# Tuning a minibinder against a Clostridium hydrogenase maturation factor

The target was a predicted Ni,Fe-hydrogenase maturation factor from Clostridium, possibly a single domain of it.

Target sequence: MKAKVIALGNILMEDDGIGIRILENIKEELTHNNVESISGETDVEYCISQVKDGDFIFIIDASYNGKVPGTITVASLQDYKCKKKYYTQHSYSFIDLIGVYYKSLTGFIIEIEAASISFKLGLSHNLQNKLKSISKDVLKNIFLRLNDRAWEEK

Starting binder, 65 residues: MRLKIIINVKGENPTVEELEKALEQLSEQAPDLSKEEQLKVADLFLKEVKIRPGAGEIIIYIDVN

This is the structural model for those sequences.
Amino acid sequence: MKAKVIALGNILMEDDGIGIRILENIKEELTHNNVESISGETDVEYCISQVKDGDFIFIIDASYNGKVPGTITVASLQDYKCKKKYYTQHSYSFIDLIGVYYKSLTGFIIEIEAASISFKLGLSHNLQNKLKSISKDVLKNIFLRLNDRAWEEK
Amino acid sequence: MRLKIIINVKGENPTVEELEKALEQLSEQAPDLSKEEQLKVADLFLKEVKIRPGAGEIIIYIDVN
């Protein structure tokens, strides 16, 4: 089993880039703890190529759920997949495709609520002001789950 | 509809300012796109920019719907 953190999003779309910006902030700490960091952006094929069945993964992405901007929501991959019940696949998303290709992949999705989405390079002032604290909280959440996983595997 | 974005890149990779000028073109040509459509367009634009290394004038066409 290997632990991996995958950031998704497009930095050309304002707060849609929040996952990428967070990964930039936590990458050195992840590396120090033997956690691989993957800047997946919007390249689903690249993300799939970086993951193996049995990996323990964290996905960092923006959310658009009308919550207070900067709100961090963590869900297991299993819980997230169970909430998507549509007749047709609406998008090429990394999560949908890994469910097709991998049977033993486990982990969590860490969503950061966006304040604003537009054709703009860089975060909104709202998320930019919160970025440092959000990055620290995301890192804490990752290490909490990694510690829990290591205990369970004993 | 088809969007046309022109980027004049001075180095091997676009600068922040060059990308911002390209994003202004997208905003001007596509004011009525939904947020979902804007995200899709931006994804296609990002992919095109990354596969065209080098200096010069780069013309990118993006088909919407």

The site lay mostly in the target's loops, with hydrophobic L12, M13, I117, F119 and L121 alongside polar N10, E41 and T42. The binder met it with helices 1 and 2. Every structure and outcome here was computed, with nothing measured. Each mutant was made from the running best and compared with it.

## 1. L26R

Against the running best, L26R was predicted to leave a far poorer binder. Leucine on binder helix 1 had rested against target F119, and with arginine no reliable binding pose emerged. A long, charged side chain probably suited this hydrophobic contact badly.

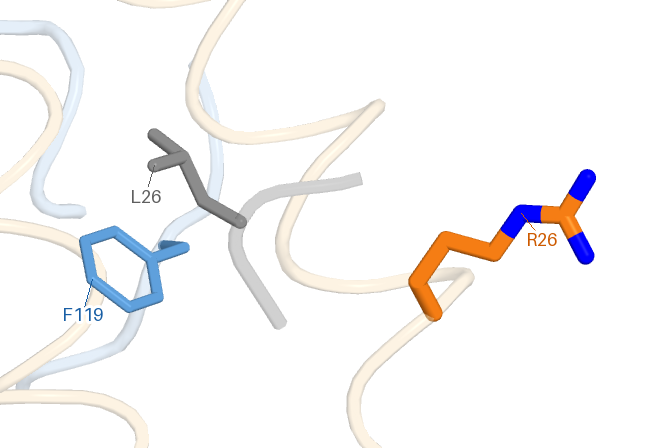
L26R overlaid on the earlier design's pose beside target F119, with the old side chain gray, the new one orange and target residues blue. The close-ups each come from a single predicted structure, whose polar contacts are dashed; the discussion ignores those that don't recur across predictions.

## 2. V16D

The computed verdict on V16D was affinity-enhancing, and the mutation was carried forward. On binder helix 1, aspartate touched target L121 just as valine had, so the contacts did not explain the gain.

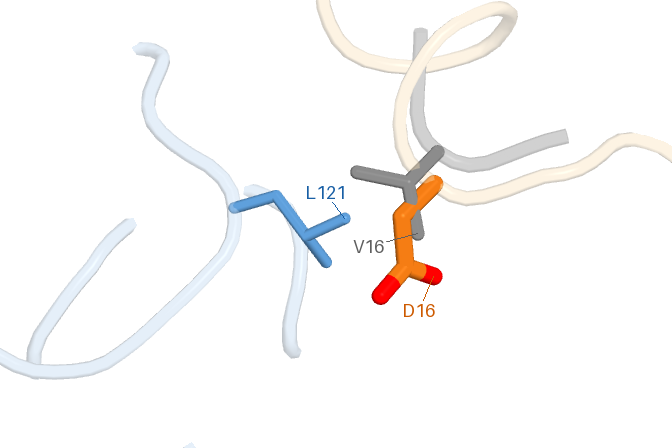
V16D beside target L121.

## 3. L39E

L39E brought a severe predicted impairment of binding. Leucine on binder helix 2 had nestled against target M13, D16, Y87 and I117, whereas glutamate only grazed M13 and H90. Binder D43 also switched its hydrogen bond from target N10 to T42. Lost hydrophobic packing was the likely cost, perhaps compounded by placing an acid near target D16.

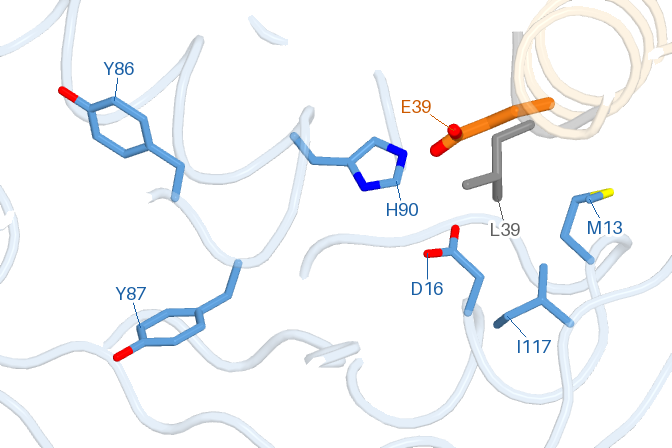
L39E among target M13, D16, Y87, H90 and I117.

## 4. L26D

With L26D, modelled binding came out far weaker than for the running best. Leucine's contact with target F119 again gave way to an uncertain pose. Since both charges had fared badly, the loss of nonpolar packing seemed to matter more than the sign of the charge.

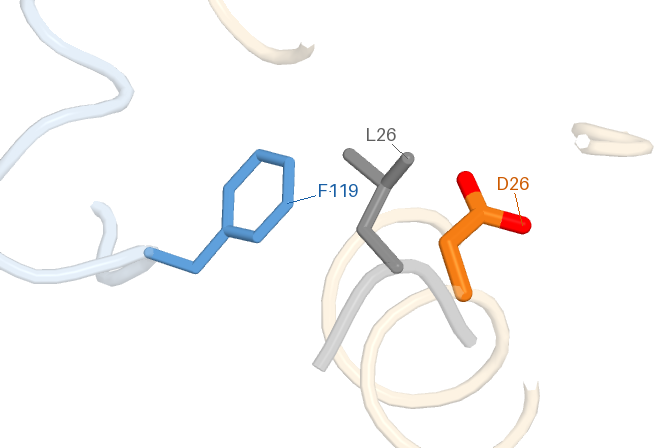
L26D beside target F119.

## 5. L23A

Predictions for L23A suggested much poorer binding. Leucine on binder helix 1 had fitted against target L12, F119, K120 and L121, which alanine barely reached. Both side chains are nonpolar, so the position apparently needed bulk as well.

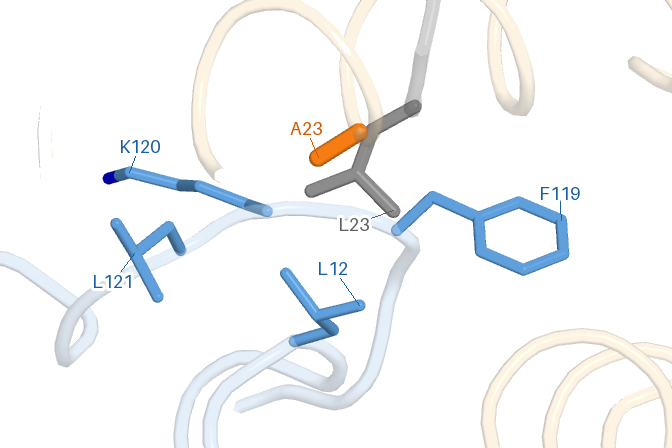
L23A among target L12, F119, K120 and L121.

## 6. D43S

D43S was predicted to make a poorer binder. Aspartate on binder helix 2 had hydrogen-bonded to target N10 and touched T42, while sitting near the like charge of target D16. Serine kept the T42 contact and hydrogen-bonded there instead. Removing the apparent repulsion brought no net benefit, suggesting that the acid contributed something useful.

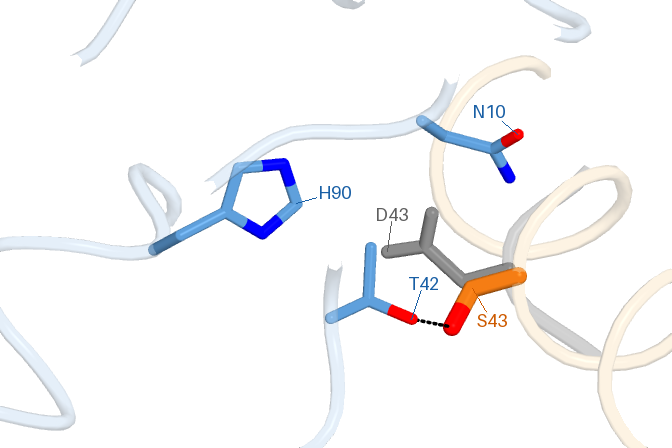
D43S near target N10, T42 and H90.

## 7. P31K

The prediction for P31K was affinity-enhancing, and it joined V16D in the running best. Neither residue at this binder loop position touched the target steadily, but binder S27 and A30 gained contacts with target F119. Removing proline's backbone constraint may have let the end of helix 1 settle against the ring.

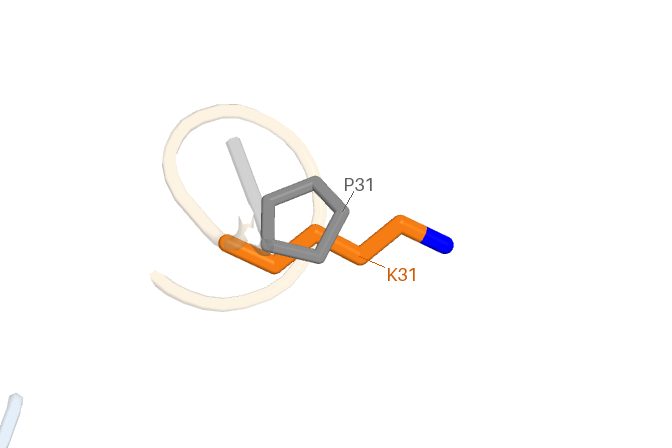
P31K, with no target residue close enough to draw.

## 8. L26Y

L26Y led to a large impairment in computed binding. Tyrosine still lay against target F119, as leucine had, but binder K35 lost its packing with target I117. The larger ring may have displaced its neighbours. Together, the substitutions at position 26 suggested a need for both leucine's nonpolar character and its shape.

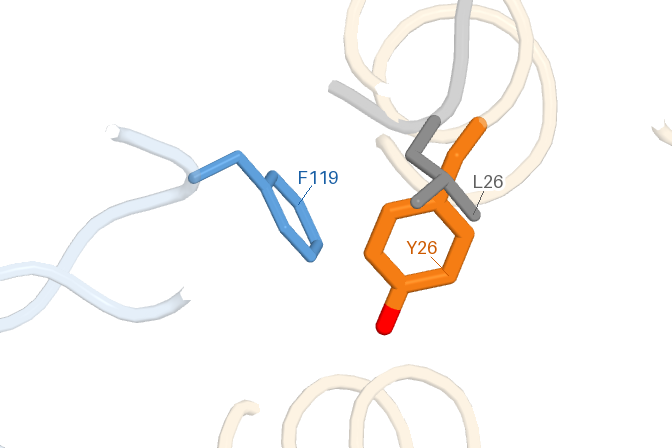
L26Y beside target F119.

## 9. K35Q

With K35Q, predicted binding was about equal to that of the running best, which kept lysine. On binder helix 2, lysine had touched target I117 and hydrogen-bonded to its backbone. Glutamine retained only the packing, so the hydrogen bond and positive charge appeared dispensable.

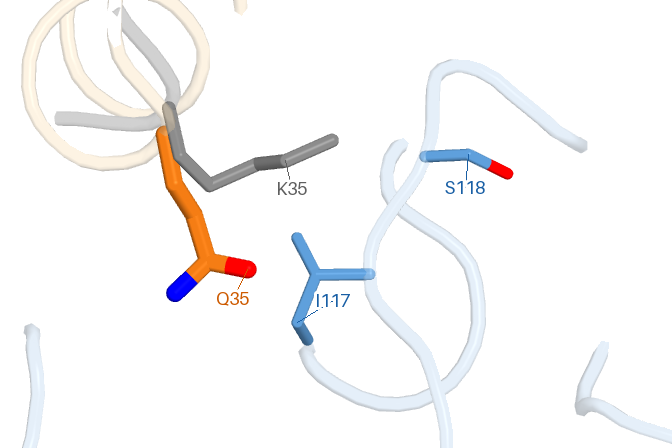
K35Q near target I117 and S118.

## 10. S27I

Modelling S27I suggested poorer binding. Serine and isoleucine on binder helix 1 both touched target F119, and binder L19 even gained a contact with target L12. The contacts offered no clear explanation, though a branched side chain may have been awkward so close to the ring.

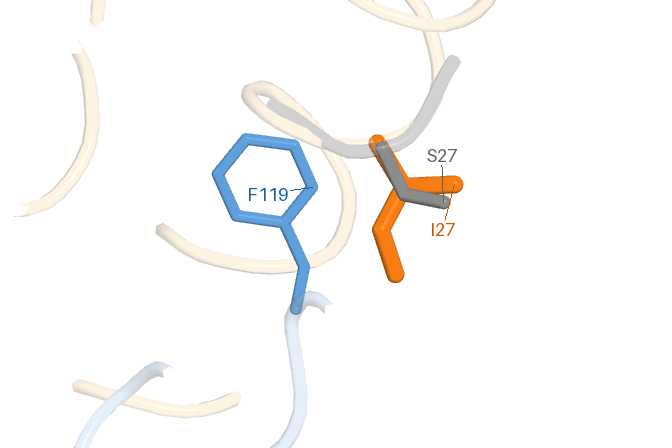
S27I beside target F119.

## 11. E20M

E20M was predicted to leave binding essentially unchanged, and glutamate stayed. Both residues lay against target L121 from binder helix 1. Glutamate's methylene groups may already have supplied what packing this spot could use.

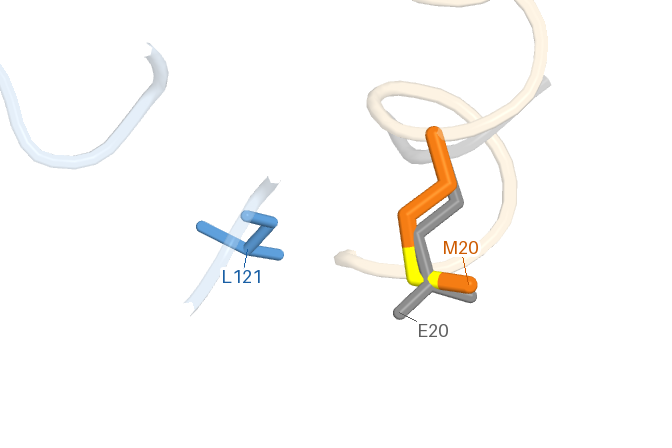
E20M beside target L121.

## 12. D43E

D43E was computed to be affinity-neutral and was not adopted. Glutamate kept the contact with target T42 but lost both the hydrogen bond to target N10 and the close approach to target D16. Serine had also lost that bond and fared worse, so the bond alone could not explain both results. Retaining an acidic side chain may have mattered more.

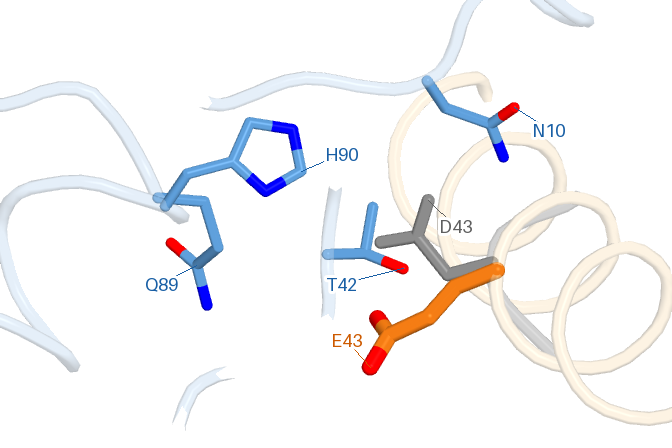
D43E near target N10, T42, Q89 and H90.

## 13. A30R

A30R produced a sharp drop in predicted binding. Alanine on binder helix 1 had sat against target F119, and the arginine mutant had no dependable pose. There was probably too little room here for a large, charged group.

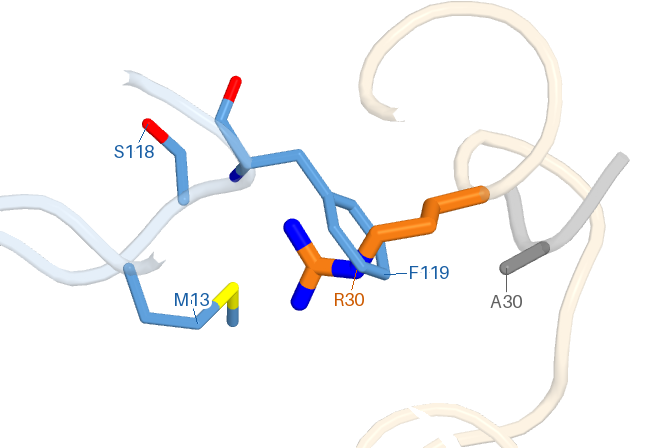
A30R overlaid on the earlier design's pose near target M13, S118 and F119.

## 14. A42G

With A42G, modelled binding came out stronger, and this mutant became the running best. Glycine on binder helix 2 kept the backbone hydrogen bond to target N10 but gave up alanine's contacts with target M13 and F119. Although glycine usually destabilizes helices, removing the methyl group may have relieved crowding against the target.

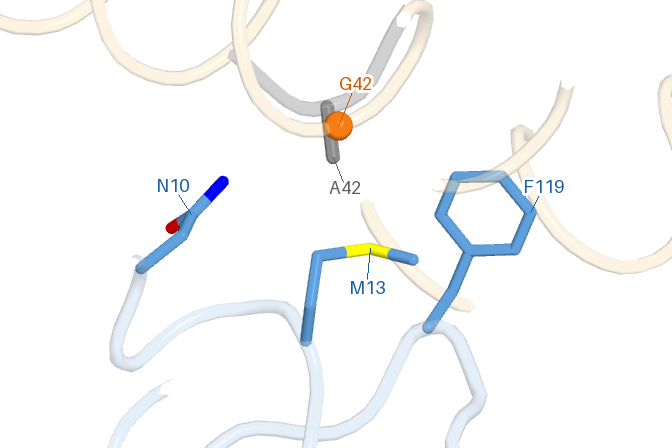
A42G near target N10, M13 and F119.

## 15. G42L

Predictions for G42L pointed to far poorer binding. Glycine's backbone had hydrogen-bonded to target N10, but with leucine the binder could not be placed reliably. The order of glycine, then alanine, then leucine fitted a spot with almost no room for a side chain.

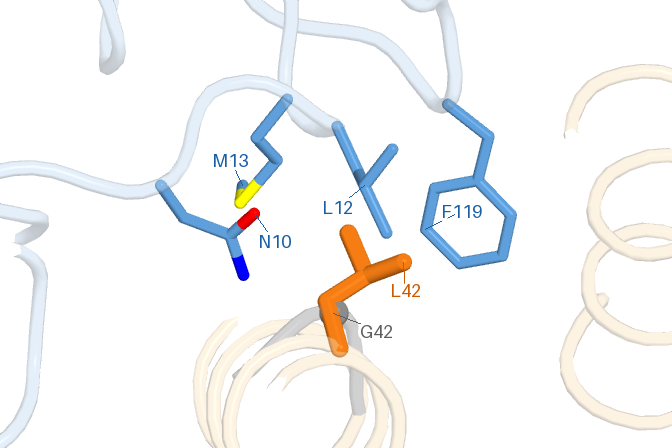
G42L near target N10, L12, M13 and F119.

## 16. I7V

I7V was predicted to leave an equivalent binder, and isoleucine was retained. Neither residue on binder strand 1 made steady contact with the target, which probably explained why trimming a carbon mattered so little.

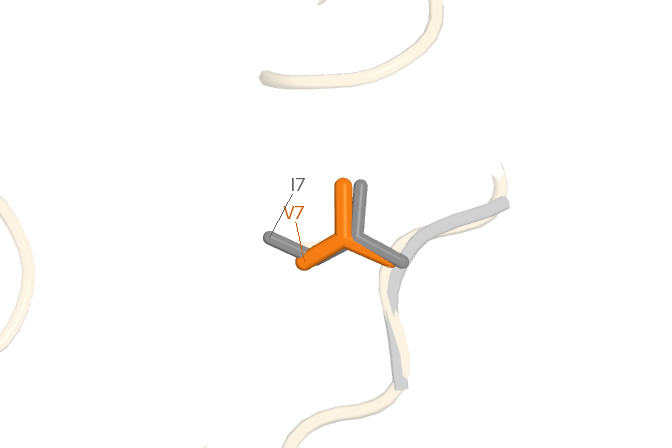
I7V, with no target residue close enough to draw.

## 17. V49L

The modelled outcome of V49L was affinity-neutral, so valine stayed. Valine on binder helix 2 had no steady target contact, while leucine just brushed target L12. Binder E20 also lost its contact with target L121. Both changes were apparently minor, or offset each other.

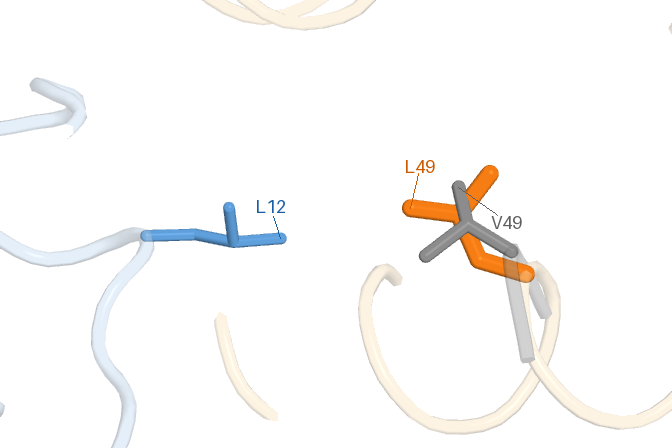
V49L beside target L12.

## What this target wants from a binder

The overall best design carried V16D + P31K + A42G. It was predicted to bind far better than the start, with a confidently modelled interface.

Final binder: MRLKIIINVKGENPTDEELEKALEQLSEQAKDLSKEEQLKVGDLFLKEVKIRPGAGEIIIYIDVN

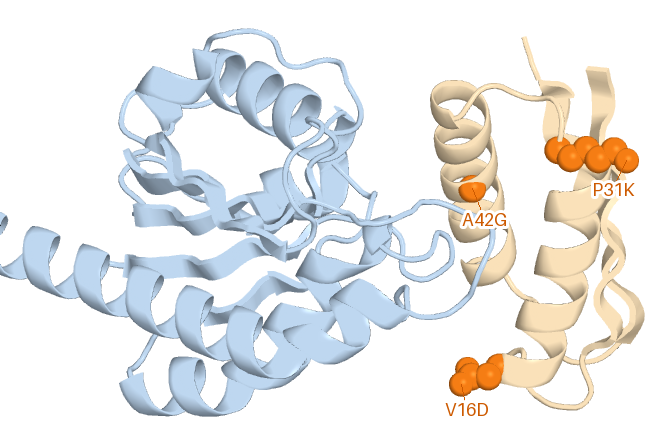
The final complex, with the target pale blue, the binder pale orange and the side chains that differ from the start as orange spheres.

The predictions favored a closely fitted hydrophobic core. Leucine was preferred at binder position 23 against target L12, F119, K120 and L121, at 26 against F119, and at 39 against M13 and I117. Binder F45 and L46 also covered target L12, and binder K50 formed a salt bridge with target E41, but these positions were not varied.

Around that core, the predictions favored small residues: serine at binder position 27, alanine at 30 and glycine at 42, whose backbone bonded to target N10. They preferred an acid to serine at 43, where aspartate finally hydrogen-bonded to target N10 and Q89. They also favored aspartate over valine at binder position 16 and lysine over proline at 31. Positions 7, 20, 35 and 49 tolerated the substitutions tried.

The changes to avoid, by these predictions, were charge at binder positions 26 or 39, an aromatic ring at 26, a shortened side chain at 23, and added bulk at 27, 30 or 42.